# Supplementary Note: Stepwise Mutation of a Nanobody against a DUF2703 Domain-Containing Protein

## Starting design and its placement

The target was a DUF2703 domain-containing protein from Chloroflexota, and the binder was a nanobody of 113 residues. All structures and binding outcomes described here were computed by a structure prediction model; none was measured. Both chains were numbered sequentially, without an antibody numbering scheme.

Target sequence: MEVTMVLTELGKKYHDDIRKLLRESLAEAGLPDQPVEETMIRNDEEALPTKCLGSPTIRIDGFDVEYMEREPDERSAGVRYFNTMAGWKPIPEKGMLVRALQRAKERDQGK

Starting binder sequence: DVQLQASGGGSVQAGGSLRLSCVASQNLNNFANMGWYRQVPGSQRERVALIQPEDTYYAGSVEGRFTISRDNAKNSIYLQMNNLKPEDSAVYYCRAGNYDAYWGQGTQVTVSS

The starting nanobody was modelled with all three CDRs on the target. In CDR1, the backbone of binder Asn29 hydrogen-bonded to target Trp88, and Ala32 lay against target Tyr81 and Trp88. In CDR2, Gln52 hydrogen-bonded to the backbone of target Val79 and touched Tyr81, as did Pro53. Asp55 formed a salt bridge with target Lys13 and hydrogen bonds to Tyr14 and Tyr81, while Tyr57 contacted Leu10. Framework Arg47 paired with target Asp44. In CDR3, Arg95 paired with target Glu74, Asn98 met Trp88, and Tyr99 met Tyr67 and Pro72. This design was the first template.

## F31Y + D55I

This mutant altered CDR1 and CDR2 together. F31Y + D55I was expected to weaken binding, so the template was kept. Phe31 had made only slight contact with target Trp88, whereas Asp55 held Lys13, Tyr14 and Tyr81. The model gave no reliable placement for the mutant. Isoleucine can neither pair with a lysine nor hydrogen-bond through its side chain, which may explain the loss, though the two mutations were not separated.

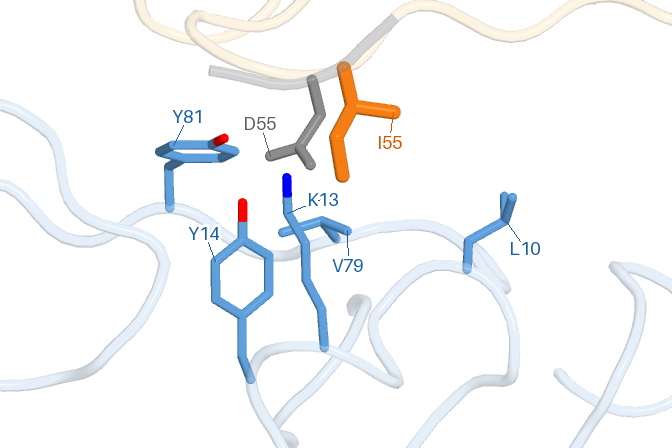
Close-up of D55I near target Leu10, Lys13, Tyr14, Val79 and Tyr81, with the old side chain gray, the new one orange and the target's residues blue. Each close-up shows one of several predicted models, with close polar atoms joined by dashes; the discussion ignores those that don't recur across predictions.

## D55M

Here the CDR2 mutation stood alone. The binder with D55M was predicted to underperform the template, which stayed in place. Again the placement was unreliable, so no new contacts could be read. Methionine is uncharged and nonpolar, and the likely cost was the polar bonding of Asp55 to target Lys13, Tyr14 and Tyr81.

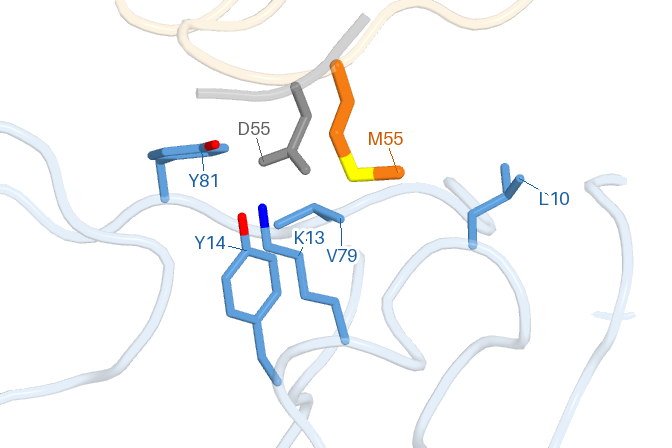
Close-up of D55M near target Leu10, Lys13, Tyr14, Val79 and Tyr81.

## Y57L + G97H + Y99R

This mutant changed one CDR2 residue and two in CDR3. Predicted binding by the Y57L + G97H + Y99R variant surpassed that of the template, and it became the new template. Leu57 kept the contact with target Leu10. His97 lightly touched Glu74, where Gly97 had made no steady contact. Arg99 kept Tyr67, lost Pro72, and hydrogen-bonded to the backbone of Arg70, despite sitting near that residue's matching positive charge. Elsewhere, binder Arg47 gained a hydrogen bond to Ser76 and Gln52 a contact with Val79. The added polar contacts may have helped, but no single mutation can be credited.

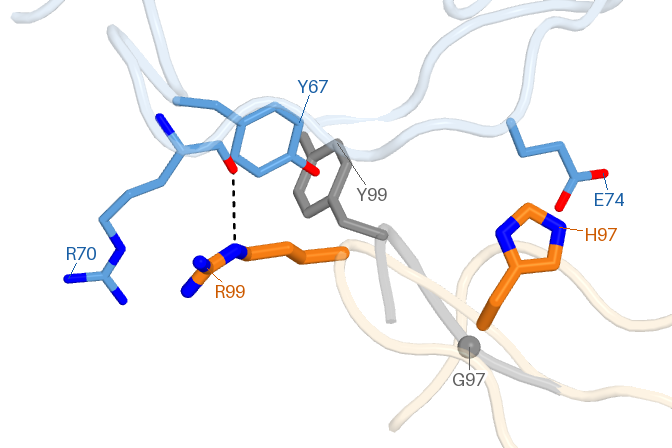
Close-up of Y99R and G97H near target Tyr67, Arg70 and Glu74, with the old binder laid onto the new pose.

## D55N + A101S

This mutant paired a CDR2 mutation with one in CDR3. With D55N + A101S, the predicted affinity of the binder for the target rose, and the template was replaced. Asp55 had bridged to target Lys13, hydrogen-bonded to Tyr81 and touched Val79; Asn55 instead met Leu10. Neighboring Glu54 took over the salt bridge to Lys13 and hydrogen-bonded to Tyr14, and Leu57 reached Ala77. Contacts from Asn29 and Ala32 to Trp88 were lost. Position 101 touched nothing steadily before or after. The handover to Glu54 may have offset the lost charge at position 55.

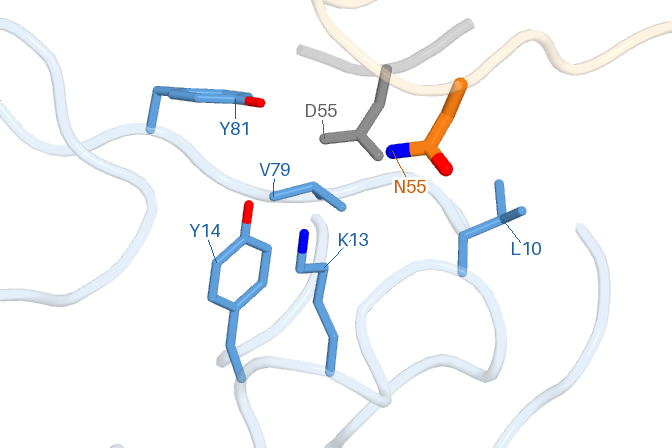
Close-up of D55N near target Leu10, Lys13, Tyr14, Val79 and Tyr81.

## Q52N

This mutation shortened a CDR2 side chain. Q52N was expected to weaken binding severely, and the template was retained. Asn52 kept the hydrogen bond to the backbone of target Val79 and the contact with Tyr81, but no longer lay against Val79 itself. Leu57 also lost Ala77, while Asn30 and Glu54 gained contacts. Asparagine is one carbon shorter than glutamine, so reduced reach is a plausible cause, although the contact changes look small beside the predicted loss.

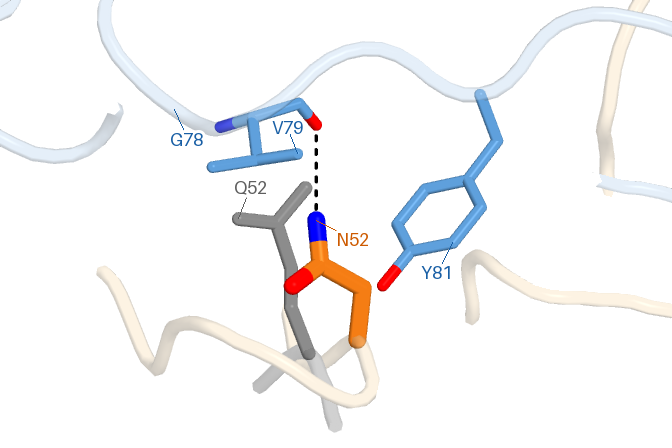
Close-up of Q52N near target Gly78, Val79 and Tyr81.

## N30S

This mutation exchanged one small polar CDR1 residue for another. The binder with N30S was predicted to match the template, which was left unchanged. Asn30 had only grazed target Trp88, and Ser30 did the same. A side chain with so little contact probably had little to lose.

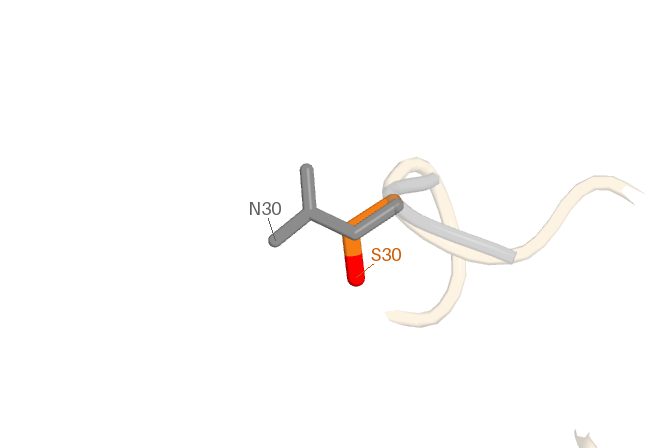
Close-up of N30S, with no target residue close enough to be drawn.

## N55E

This mutation placed a negative charge at position 55 in CDR2. Predicted binding by the N55E variant surpassed that of the template, and Glu55 was carried forward. Asn55 had touched only target Leu10. Glu55 kept that contact, added Val79 and Tyr81, and hydrogen-bonded to Tyr14 and Tyr81. Ala32 regained Trp88, while Arg47 lost its salt bridge with Glu74, Tyr37 its contact there, and Glu54 its hydrogen bond to Tyr14. Glutamate's longer, charged side chain probably suited this polar pocket edge better than asparagine.

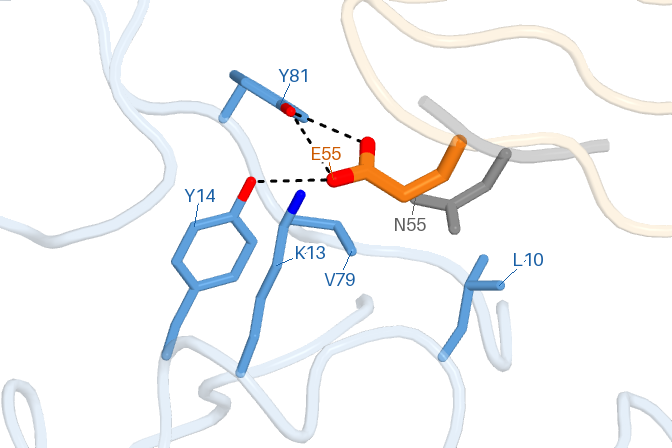
Close-up of N55E near target Leu10, Lys13, Tyr14, Val79 and Tyr81.

## N30M + A32I + E54F

This mutant made two CDR1 residues and one CDR2 residue more hydrophobic. With N30M + A32I + E54F, the predicted affinity of the binder for the target rose, and all three mutations entered the template. Met30 lost the slight contact with Trp88. Ile32 still lay against target Tyr81 and Trp88, as Ala32 had, and Phe54 touched Lys13, Tyr14 and Tyr81 as lightly as Glu54. Ile32 offers more nonpolar surface to the two aromatic residues, a possible source of the gain, but the mutations were not tested apart.

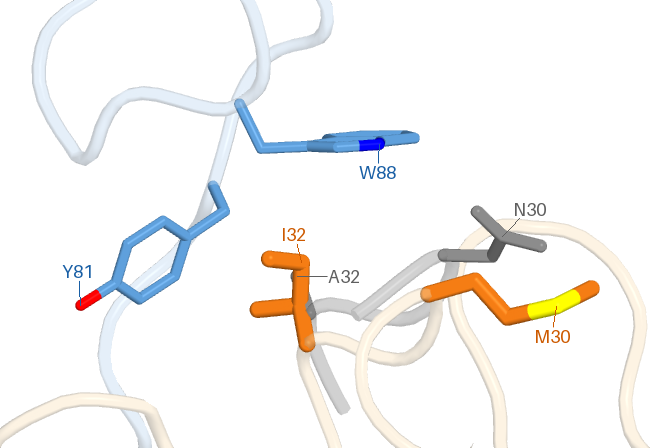
Close-up of A32I and N30M near target Tyr81 and Trp88.

## R95G

This mutation removed a charged CDR3 side chain. R95G was expected to weaken binding, so Arg95 stayed in the template. Arg95 had formed a salt bridge with target Glu74; Gly95, lacking a side chain, made no steady contact. Asn98 also lost Trp88. The missing charge pair is the simplest explanation.

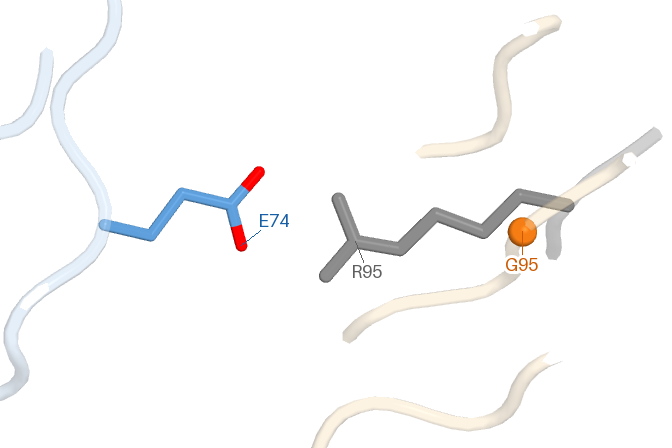
Close-up of R95G near target Glu74.

## E55G + L57W

Both mutations fell in CDR2. The binder with E55G + L57W was predicted to underperform the template by a wide margin, and the template stood. Glu55 had bridged to target Lys13, hydrogen-bonded to Tyr14 and Tyr81, and touched Leu10 and Val79; Leu57 had met Ala77. No dependable placement emerged for the mutant. Glycine cannot supply those side-chain bonds, but the much larger tryptophan may have contributed too.

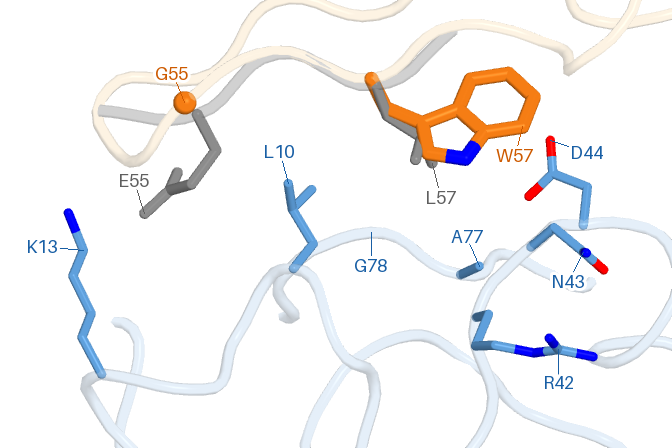
Close-up of L57W and E55G near target Leu10, Lys13, Arg42, Asn43, Asp44, Ala77 and Gly78, with the variant laid onto the earlier design's pose.

## Q52L + L57W + N98F

This mutant enlarged or greased three positions across CDR2 and CDR3. Predicted binding by the Q52L + L57W + N98F variant trailed far behind that of the template, which was kept. Gln52 had hydrogen-bonded to the backbone of target Val79, Leu57 had met Ala77, and Asn98 had met Trp88. The mutant's placement was too uncertain to show what replaced them. Leucine cannot make the Gln52 hydrogen bond, one likely cost among three inseparable mutations.

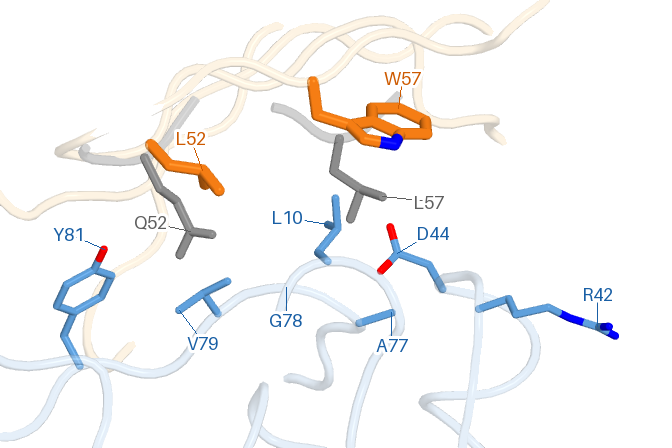
Close-up of Q52L and L57W near target Leu10, Arg42, Asp44, Ala77, Gly78, Val79 and Tyr81.

## Q52K

This mutation put a positive charge at position 52 in CDR2. With Q52K, the predicted affinity of the binder for the target fell sharply, and Gln52 was retained. Gln52 had bonded to the backbone of target Val79 and lain against Val79 and Tyr81. The model could not place the mutant dependably. Lysine's charge, absent from glutamine, may be poorly matched to this spot.

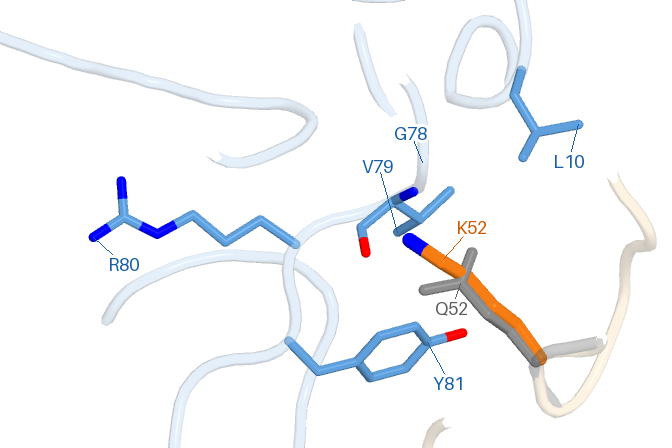
Close-up of Q52K near target Leu10, Gly78, Val79, Arg80 and Tyr81, with the variant laid onto the earlier design's pose.

## I32W

This mutation introduced a large aromatic residue in CDR1. I32W was expected to weaken binding severely, leaving the template as it was. Trp32 still touched target Tyr81 and Trp88, just as Ile32 had, so the contacts do not explain the loss. Tryptophan's bulk may simply have been too great here.

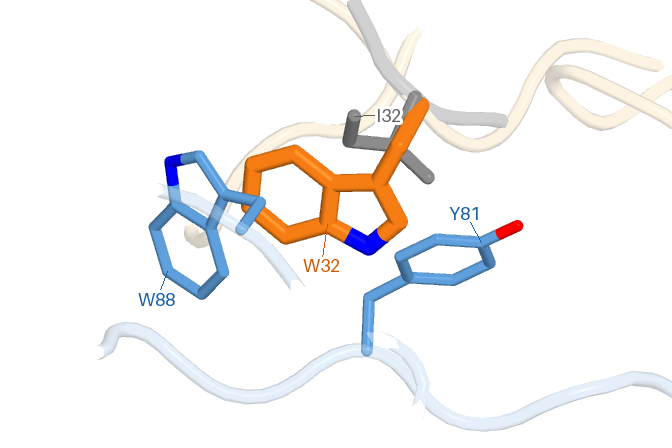
Close-up of I32W near target Tyr81 and Trp88.

## I32S

This mutation made the same CDR1 position small and polar. The binder with I32S was predicted to underperform the template, and Ile32 remained. Ser32 still met target Tyr81 and Trp88, but binder Arg99 moved close to the similarly charged Arg70. Serine offers less nonpolar surface to the aromatic pair, a plausible reason for the loss.

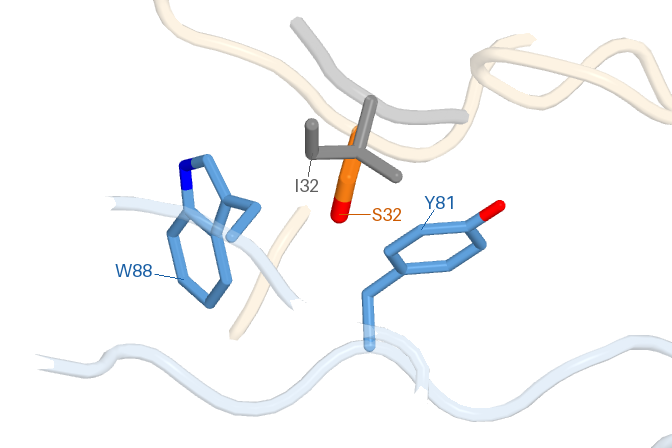
Close-up of I32S near target Tyr81 and Trp88.

## I32M + P53S + N98T

This mutant changed one residue in each CDR. Predicted binding by the I32M + P53S + N98T variant trailed far behind that of the template, which was unchanged. Ile32 had met target Tyr81 and Trp88, Pro53 had met Tyr81, and Asn98 had met Trp88. All three thus bordered the same aromatic pair, but without a trustworthy placement the cause could not be assigned.

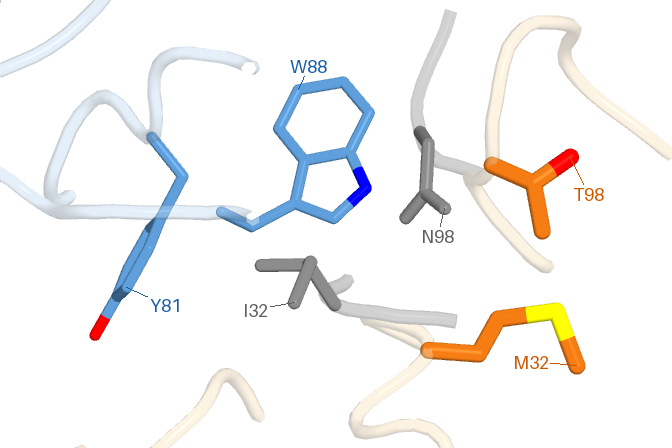
Close-up of N98T and I32M near target Tyr81 and Trp88, with the variant laid onto the earlier design's pose.

## P53R + L57I

Both mutations lay in CDR2. With P53R + L57I, the predicted affinity of the binder for the target fell sharply, and neither was adopted. Arg53 kept target Tyr81 and hydrogen-bonded to the backbone of Trp88. Ile57 exchanged Ala77 for Leu10 and Gly78. Meanwhile, Arg47 lost its hydrogen bond to Ser76 and Glu55 its contact with Leu10. The new contacts evidently did not compensate in the model, but the contacts alone do not show why.

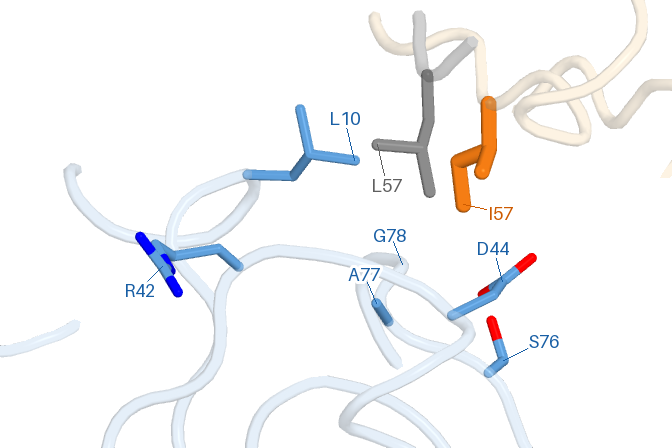
Close-up of L57I near target Leu10, Arg42, Asp44, Ser76, Ala77 and Gly78.

## I32A + F54G + N98G

This mutant trimmed one side chain in each CDR. I32A + F54G + N98G was expected to weaken binding severely, so the template persisted. Ala32 still met target Tyr81 and Trp88, but Gly98 only skimmed Trp88. The backbones of Gly54 and Asn29 gained hydrogen bonds, to Lys13 and Tyr81 and to Trp88 respectively. Lost side-chain surface probably outweighed them, with the three contributions unresolved.

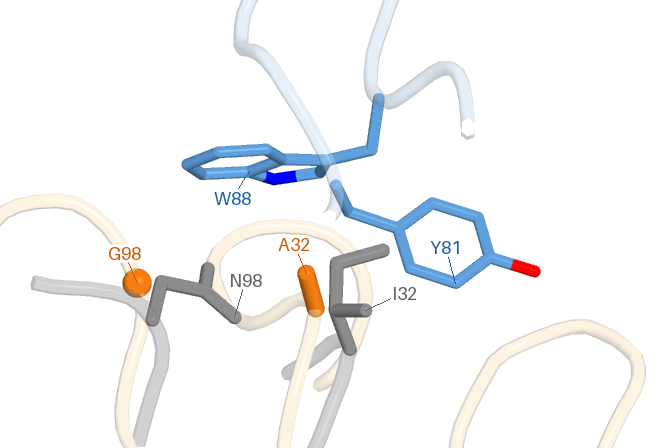
Close-up of I32A and N98G near target Tyr81 and Trp88.

## P53Q + T56L + R95S

This mutant changed two CDR2 residues and one in CDR3. The binder with P53Q + T56L + R95S was predicted to underperform the template by a wide margin, and the template held. Pro53 had met target Tyr81, Thr56 had brushed Leu10, and Arg95 had paired with Glu74. The mutant could not be placed reliably. Serine cannot form that salt bridge, a probable part of the loss, but the other mutations may also have mattered.

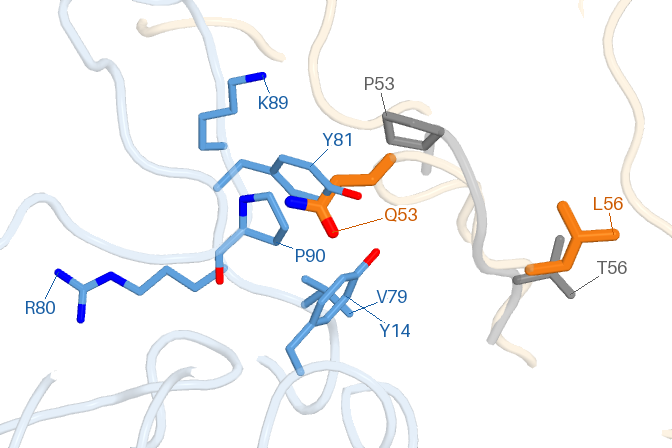
Close-up of P53Q and T56L near target Tyr14, Val79, Arg80, Tyr81, Lys89 and Pro90, with the variant laid onto the earlier design's pose.

## Final design

The best design overall was the template formed by N30M + A32I + E54F on top of the earlier accepted mutations. Relative to the start, it carried N30M, A32I, E54F, D55E, Y57L, G97H, Y99R and A101S, and its predicted binding was far better.

Final binder sequence: DVQLQASGGGSVQAGGSLRLSCVASQNLNMFINMGWYRQVPGSQRERVALIQPFETLYAGSVEGRFTISRDNAKNSIYLQMNNLKPEDSAVYYCRAHNRDSYWGQGTQVTVSS

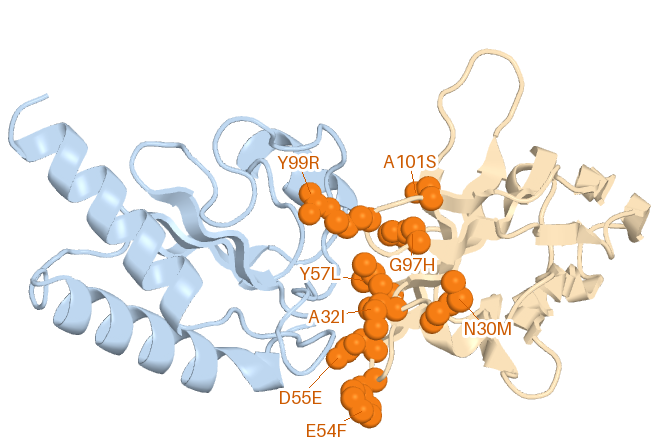
The whole final complex, with the target pale blue, the binder pale orange and the side chains that differ from the start shown as orange spheres.

## What this target wants from a binder

The predictions favor a polar CDR2 center flanked by nonpolar contacts. At binder position 55, glutamate served best, reaching target Lys13, Tyr14 and Tyr81; asparagine was workable in its context, while isoleucine and methionine were disfavored. Position 52 favored glutamine, whose side chain bonds to the backbone of Val79 and lies against Val79 and Tyr81. Shortening it or giving it a positive charge was costly, and leucine fared badly in combination.

At position 32, facing Tyr81 and Trp88, the predictions favor a mid-sized aliphatic residue such as isoleucine. Tryptophan and serine each weakened predicted binding alone; alanine and methionine did so only alongside other mutations. Position 95 favored arginine, to pair with Glu74.

Other lessons are less certain. Leucine at 57, proline at 53 and asparagine at 98 were best left alone, but their replacements were tested only in combinations. Arginine at 99 arrived in a favorable group, so its own share is unknown. Position 30 tolerated serine and seemed to matter little. Overall, the predictions advise against nonpolar residues at 55, against changes to glutamine at 52, and against loss of the positive charge at 95.